# Side-chain swaps in a minibinder against acyl-CoA thioesterase

The target was an acyl-CoA thioesterase from Actinomycetes.

Target sequence: MEQQRPSTATLTRRVEWVDTDASGHHHHSLIMRLVEQAEHRLIRDAGILEDYFSAAPRVRQEVDFTAPLAFGQEVTVTVVCERVGRSSVTFAFEVWGEAHAGEPRRRAASGRVVAAHVPAGAERALPWPDHLRAALVPRAG

Starting binder: MERFSYKDPDLIAFALYLAYGPPDLEALRRLYEEARIVITRESPPDSPFDEVRVVVERKPKPR

Folding the sequences together gives this model.
Amino acid sequence: MEQQRPSTATLTRRVEWVDTDASGHHHHSLIMRLVEQAEHRLIRDAGILEDYFSAAPRVRQEVDFTAPLAFGQEVTVTVVCERVGRSSVTFAFEVWGEAHAGEPRRRAASGRVVAAHVPAGAERALPWPDHLRAALVPRAG
Amino acid sequence: MERFSYKDPDLIAFALYLAYGPPDLEALRRLYEEARIVITRESPPDSPFDEVRVVVERKPKPR
């Protein structure tokens, strides 16, 4: 049952008017919500949702914003488990605005999230326990 | 031609969301006191968009 250990998750959503009305521009919060949702999907599909987030605070987040999103545009988010360290994990993500209003698809954002294994009561990062380590499968390549 | 560029308040709000979830006063305090934030902006000549990089880094702690 090897394919039950995913290394990626993908979601598609659409930019709604509520995502654009607070400032006259689309809200960057849509991007952040989508990345978080895709990360949660990956962790849920890996079977560790109940154990992971309580024990793996984020310690570094990097985001490159490279194009805006427009109202009504479809947006695709992919999160990939890029690397698993002894006491940390790195997820890479890309957020793409799909072809819209005569423009080709473009990458709106990309980046990385690093989480460290800090279980309840710990003062520092500790090695992953076996069940979490086995479930965190980095992408080949 | 007018360039699209995220304004600095939006970048700070985004850094808060990445670091601490939905913004509130305690998240703002933690951001300014506990995190390291770097924001860089570039204006590539072949693009109508400014590109912005946001990095937020903090010591590993439970949320």

Every structure and binding outcome here was computed, and nothing was measured.

## The binder's second strand and nearby loops

The first trial made Phe49Val/Lys61His in two loops of the starting binder. Phe49 lay against target Ala67, Pro68 and Arg106, while Lys61 only grazed target Pro57. In the model, the pair appeared to leave the binder much worse at binding. The variant could not be placed reliably on the target. Lost ring packing was a likely cause, though this trial could not separate the swaps.

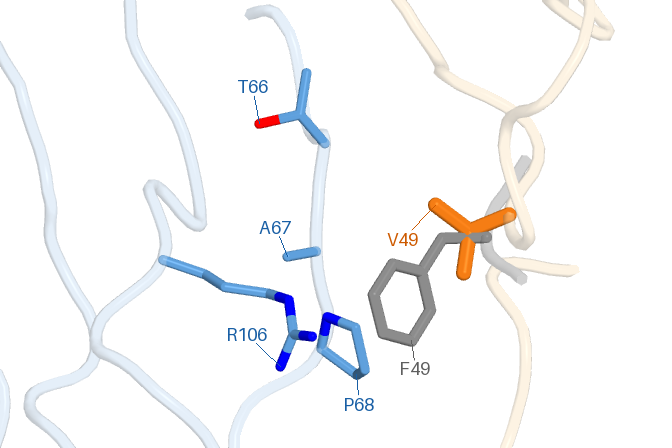
Phe49Val beside target Thr66, Ala67, Pro68 and Arg106, with the old side chain gray, the new one orange and the target blue. These views use one predicted model apiece and draw its polar contacts as dashes; only those that persist from model to model count as bonds in the text.

Asp50Thr/Val56Ile changed a loop residue that brushed target Phe65 and a strand residue whose backbone hydrogen-bonded to that of target Gln61. Relative to the parent (the best design so far), predicted binding deteriorated. Both new residues kept the old contacts. Elsewhere, binder Glu57 settled against target Arg60, and binder Phe4 left target His25. These small shifts did not clearly explain the result.

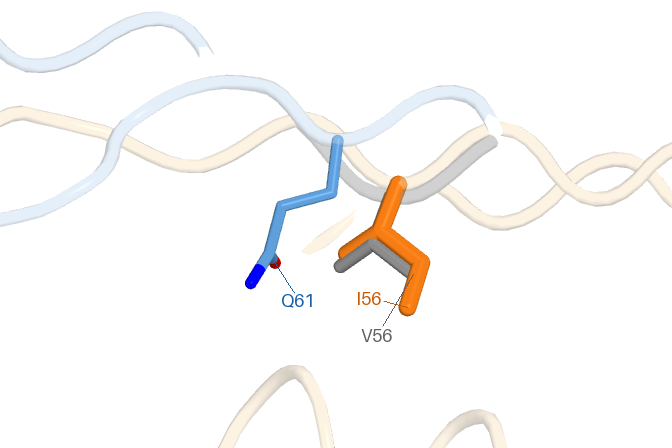
Val56Ile next to target Gln61.

Phe4Leu/Arg53Ser replaced a loop ring resting on target His25 and Pro68, and a strand arginine that formed salt bridges with target Glu62 and Asp64, close to the like charge of target Arg60. With these swaps in place, the prediction pointed to far weaker binding. No dependable pose emerged. Serine cannot form those salt bridges and leucine lacks the flat ring, so either loss could have mattered.

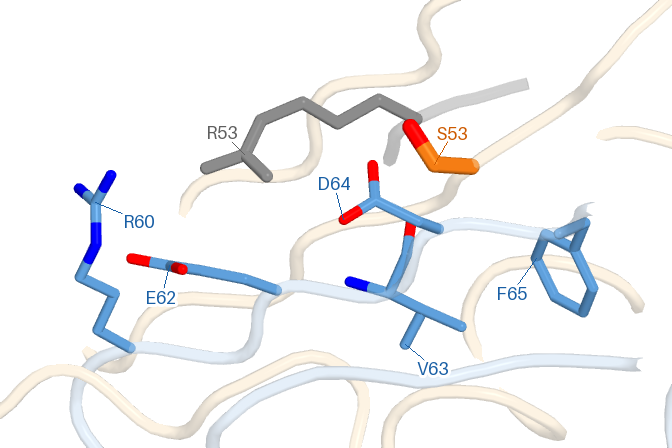
Arg53Ser laid onto the parent's pose, near target Arg60, Glu62 and Asp64.

Phe49Gly, tried alone, removed the binder side chain that met target Ala67, Pro68 and Arg106. The bottom line was much poorer predicted binding, with no trustworthy placement on the target. Here the effect belonged to position 49. Glycine probably left that patch uncovered, and it may also have loosened the loop.

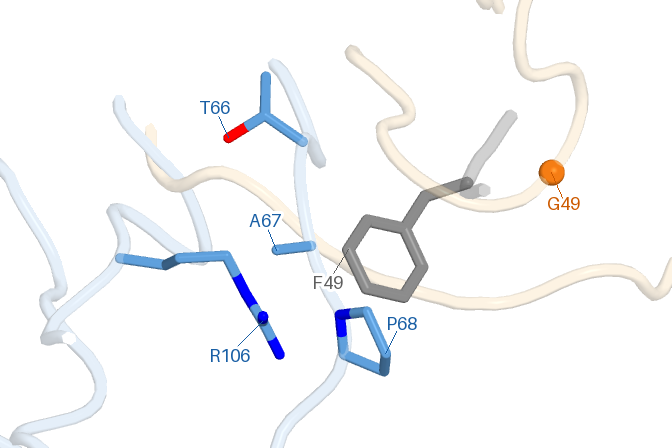
Phe49Gly laid onto the parent's pose, with target Thr66, Ala67, Pro68 and Arg106.

Phe4Arg/Pro62Arg put arginines near both ends of the binder, where Phe4 touched target His25 and Pro68, and Pro62 skimmed target Val118. In this variant, the modelled interaction was weakened. Neither arginine made a lasting contact with the target, which suggested that flexible, charged side chains were poor substitutes for the nonpolar ones.

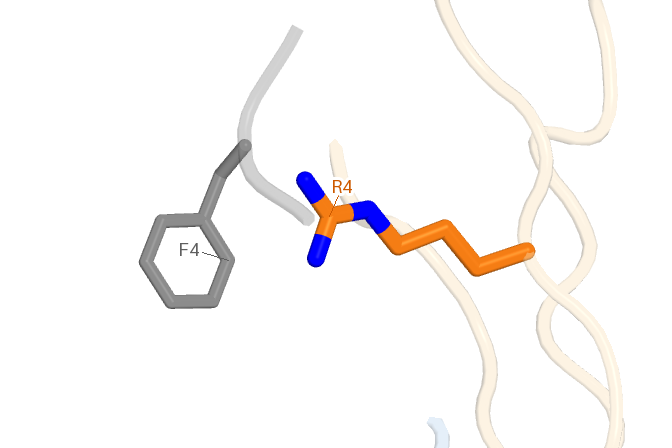
Phe4Arg, with the old binder laid onto the new pose and no target residue close enough to draw.

## The first helix and the strand beside it

Leu11Glu/Phe49Val altered a first-helix residue that leaned on target Phe65, along with the ring over target Ala67, Pro68 and Arg106. Predicted affinity was severely compromised, and the binder's position became uncertain. A carboxylate against a hydrophobic ring is usually costly, but the loss of Phe49 might have been enough by itself.

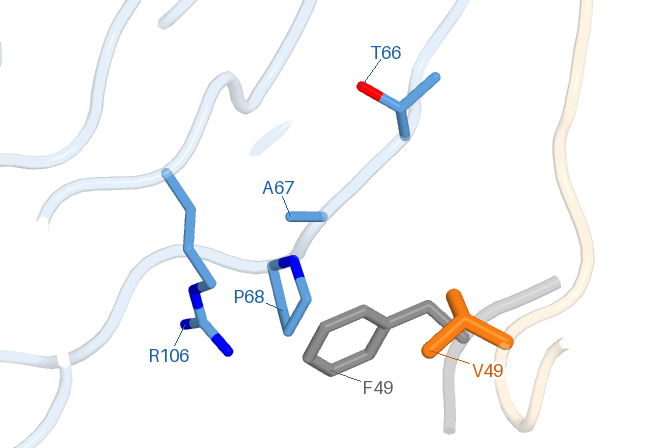
Phe49Val with target Thr66, Ala67, Pro68 and Arg106.

The next trial, Asp10Asn/Lys61Trp, changed a helix aspartate lying against target His28 and the loop lysine at the edge of target Pro57. The model appeared to make this a far worse binder, and gave no reliable pose from which to read contacts. The missing charges or the bulky indole could have been responsible, and the cause stayed unresolved.

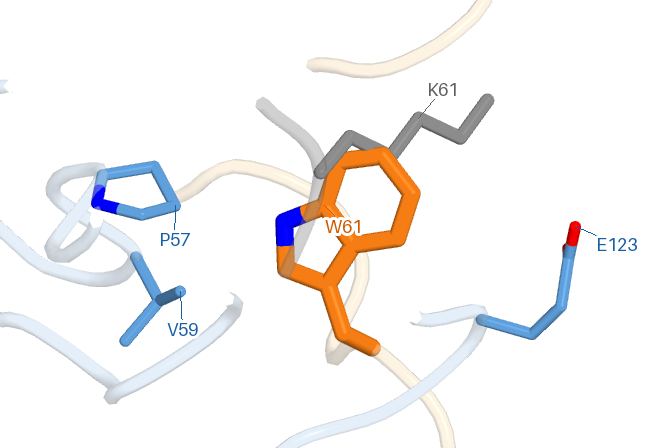
Lys61Trp laid onto the parent's pose, near target Pro57, Val59 and Glu123.

Phe14Ile/Glu57Gln replaced the helix ring nestled among target His28, Met32 and Phe65, and the strand glutamate salt-bridged to target Arg60. Against the parent, computed binding deteriorated sharply. The complex had no convincing arrangement. Isoleucine probably filled the ring's space poorly, and neutral glutamine gave up the charge pairing, but their shares could not be told apart.

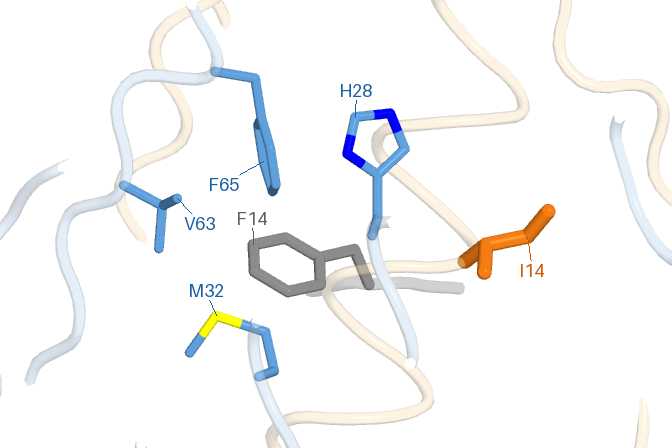
Phe14Ile among target His28, Met32, Val63 and Phe65.

## The ends of the paired strand

In Lys7Asn/Arg58Leu, the binder's loop Lys7 had scarcely reached target His25. Its strand Arg58 had hydrogen-bonded to target Gln61 and the backbone of the target's own Arg58, while pairing backbone to backbone with target Val59. With both swaps, the binder was expected to bind less well.

Asn7 had no stable contact. Leu58 kept the backbone pairing and packed against target Val59, but lost the other hydrogen bonds. The pose shifted, bringing binder Tyr32 onto target Val59 in place of binder Pro60, and binder Arg63 near the like-charged target Arg124. Leucine's packing may have been too little to repay the losses.

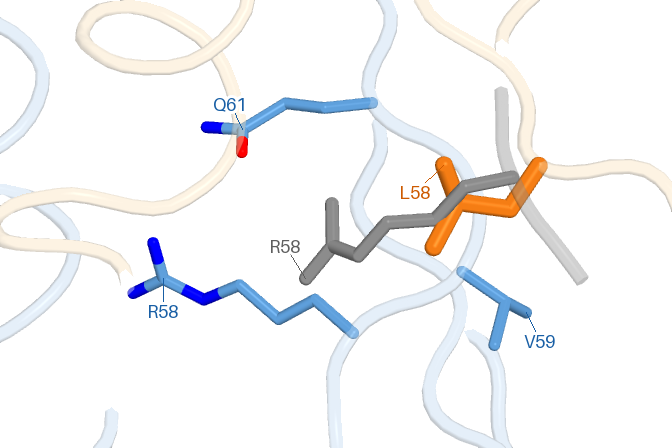
Binder Arg58Leu beside target Arg58, Val59 and Gln61.

Glu34Pro/Arg58Tyr changed a loop glutamate with no lasting target contact and the same binder arginine, bonded to target Arg58, Val59 and Gln61. The predicted interaction was strengthened, and this variant became the parent.

Tyr58 kept the backbone pairing and lay against target Val59, while Pro34 stayed off the target. The pose shifted here too, and the binder's second helix engaged: Leu28 met target Pro57, Arg30 hydrogen-bonded to the backbone of target Ala122, and Leu31 met target Glu123. Binder Val54, Val55 and Pro60 lost some packing. An aromatic ring may have suited this site better than leucine, or proline may have helped position the helix.

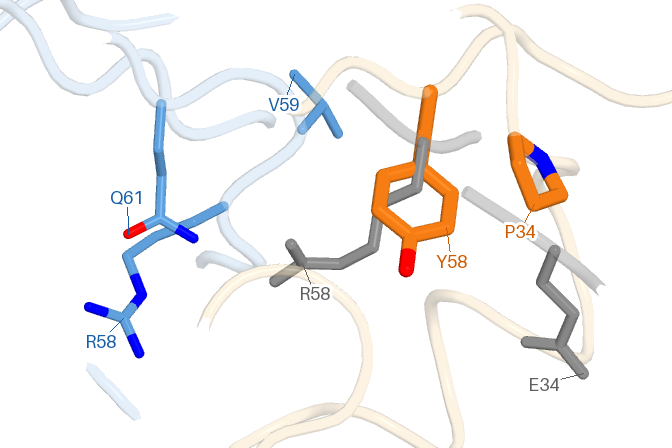
Binder Arg58Tyr and Glu34Pro, with target Arg58, Val59 and Gln61.

On that parent, Lys7Arg/Val52Lys changed a loop lysine now clear of the target and a strand valine that both packed against target Phe65 and paired with its backbone. The upshot was poorer modelled binding. Arg7 stayed clear, while Lys52 kept the valine's contacts and hydrogen-bonded to target His28, as did binder Asp10. However, binder Phe4 lost target Pro68, and binder Tyr6 lost target His28 and Phe65. The long lysine may have displaced ring packing worth more than the new bonds.

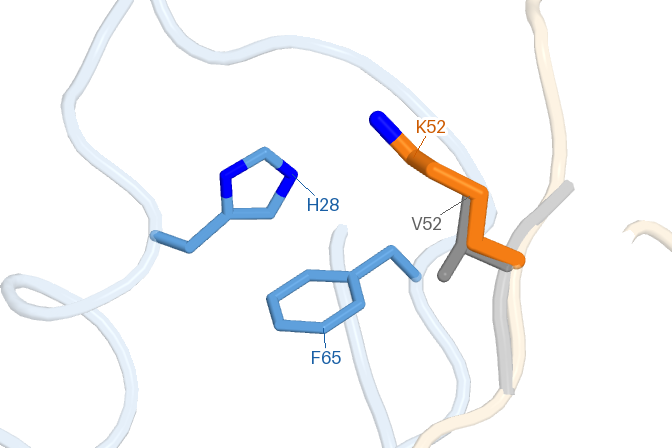
Val52Lys with target His28 and Phe65.

Tyr58Trp came alone, at the binder position that paired with and rested against target Val59. Predicted affinity improved, and the swap was carried forward. Tryptophan made the same contacts as tyrosine, so no new partner explained the gain. Its larger ring plausibly covered the valine more fully.

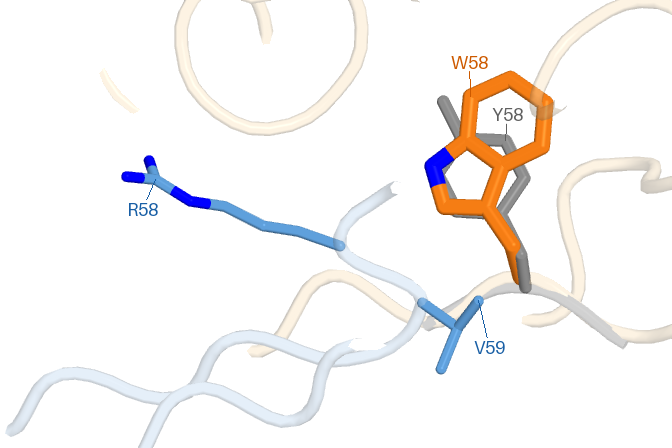
Binder Tyr58Trp beside target Arg58 and Val59.

## The second helix and the strand's side chains

Phe14Tyr/Leu31Arg involved both binder helices. Phe14 sat against target His28, Met32, Val63 and Phe65, and Leu31 against target Glu123 and Arg124. In the model, these swaps seemed to leave the binder worse at binding.

Tyr14 lost target Val63. Arg31 lay against target Val118, Ala122 and Glu123 and hydrogen-bonded to the Ala122 backbone, but binder Arg30 lost its own bond there. The hydroxyl may have fitted poorly in a largely nonpolar site, while the new arginine perhaps only took over an existing bond.

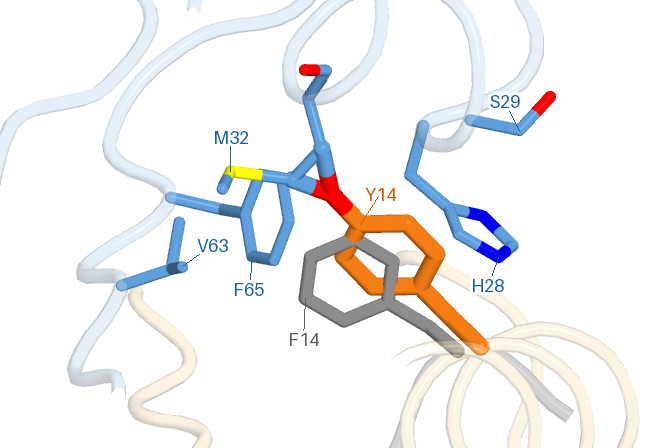
Phe14Tyr among target His28, Ser29, Met32, Val63 and Phe65.

Tyr32Arg/Glu57Leu replaced a loop ring resting on target Val59 and the strand glutamate that lay along target Arg60 in a salt bridge. Compared with the parent, predicted binding fell steeply. Both new residues still touched the same partners, and binder Asp24 reached target Pro57, but the salt bridge was gone. Removing an acid and adding a base near a target arginine was a plausible cause, as was losing the ring.

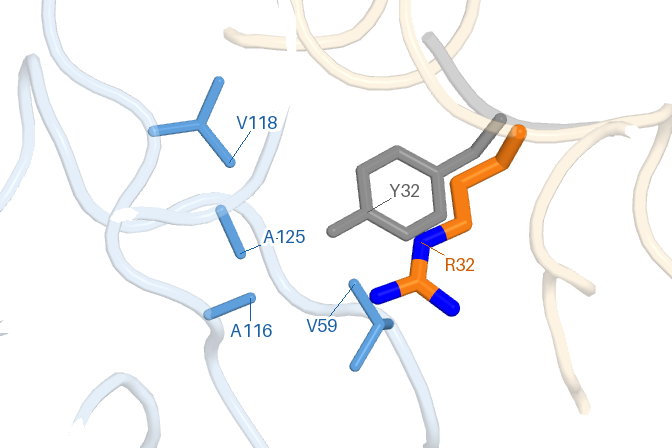
Tyr32Arg near target Val59, Ala116, Val118 and Ala125.

In Phe4Arg/Val55Ile, the loop ring had touched target Pro68, and the strand valine had only brushed target Arg60, Gln61 and Glu62. With this pair in place, the binder was predicted to bind more weakly. Ile55 packed against target Glu62, but Arg4 again found no steady partner. The added strand contact probably failed to offset the missing ring.

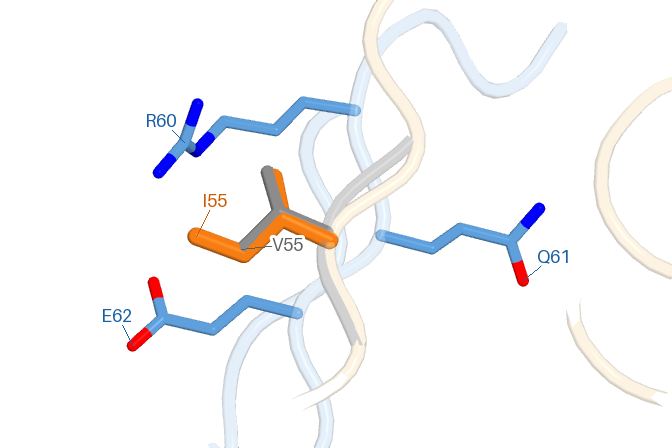
Val55Ile alongside target Arg60, Gln61 and Glu62.

## The rim of the interface

Tyr6Val/Leu25Met changed a loop tyrosine lying on target His26 and Phe65, and a second-helix leucine against target Ser54 and Pro57. The net result was poorer computed binding. Val6 touched target His28 instead, and Met25 held no consistent contact. Thinner packing at either site could have accounted for the decline.

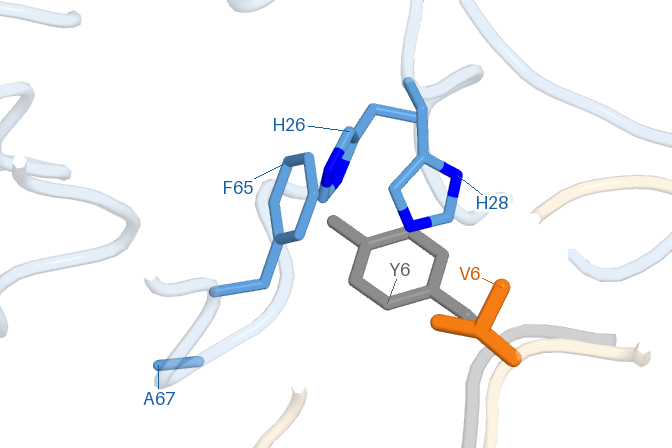
Tyr6Val near target His26, His28, Phe65 and Ala67.

Pro9Glu/Ala35Pro took a proline out of the binder's first helix and put one into the loop after the second. Neither old residue had a steady hold on the target. In this variant, the modelled interaction was strengthened, and it became the parent. The new residues also stayed off the target, though binder Asp24 gained contact with target Pro57. Any benefit was probably indirect, perhaps through a better-formed helix or a stiffer loop, and neither swap could be credited alone.

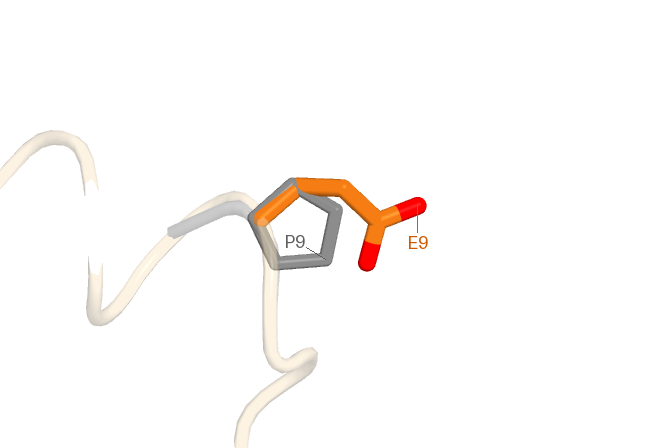
Pro9Glu, with no target residue near enough to draw.

Ala13Glu/Asp24His changed a first-helix alanine with no regular target contact and the loop aspartate touching target Pro57. Predicted affinity was essentially unaltered, so the parent was kept. Glu13 remained off the target, while His24 hydrogen-bonded to the backbone of target Phe53 and lay against target Ser54, Ala56 and Pro57. Why those added contacts brought no gain was unclear.

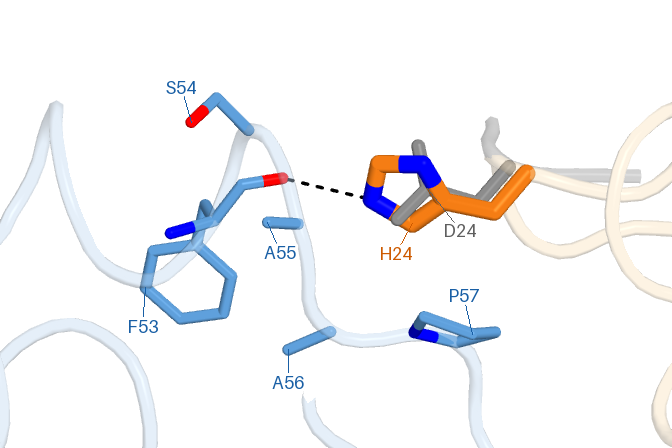
Asp24His beside target Phe53, Ser54, Ala56 and Pro57.

## The interface as a whole

The best design carried Pro9Glu/Glu34Pro/Ala35Pro/Arg58Trp. It was predicted to bind far better than the starting binder, with a confidently modelled interface.

Final binder: MERFSYKDEDLIAFALYLAYGPPDLEALRRLYEPPRIVITRESPPDSPFDEVRVVVEWKPKPR

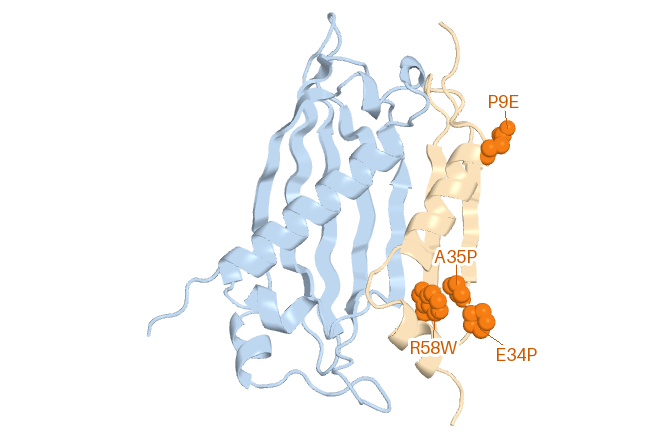
The final complex, with the target pale blue, the binder pale orange and the side chains that differ from the start as orange spheres.

The predictions favored a binder strand whose residues 52, 54, 56 and 58 paired with the backbones of target Phe65, Val63, Gln61 and Val59. Position 58 did best with a large aromatic against target Val59, tryptophan outdoing tyrosine. Phe49 over target Ala67, Pro68 and Arg106 was the other choice supported by a lone swap.

Paired swaps gave less certain support for rings at binder positions 4, 6, 14 and 32, covering target Pro68, Phe65, Met32 and Val59, and for a compact nonpolar residue at 52. They also favored complementary charges, with binder Arg53 facing target Glu62 and Asp64, and binder Glu57 facing target Arg60. Prolines at binder positions 34 and 35 accompanied predicted gains without steadily touching the target.

The predictions argued against shrinking the interface rings, putting charges into nonpolar contacts and removing the strand's salt bridges. Extra hydrogen bonds were no guarantee of better predicted binding, especially when ring packing was lost at the same time.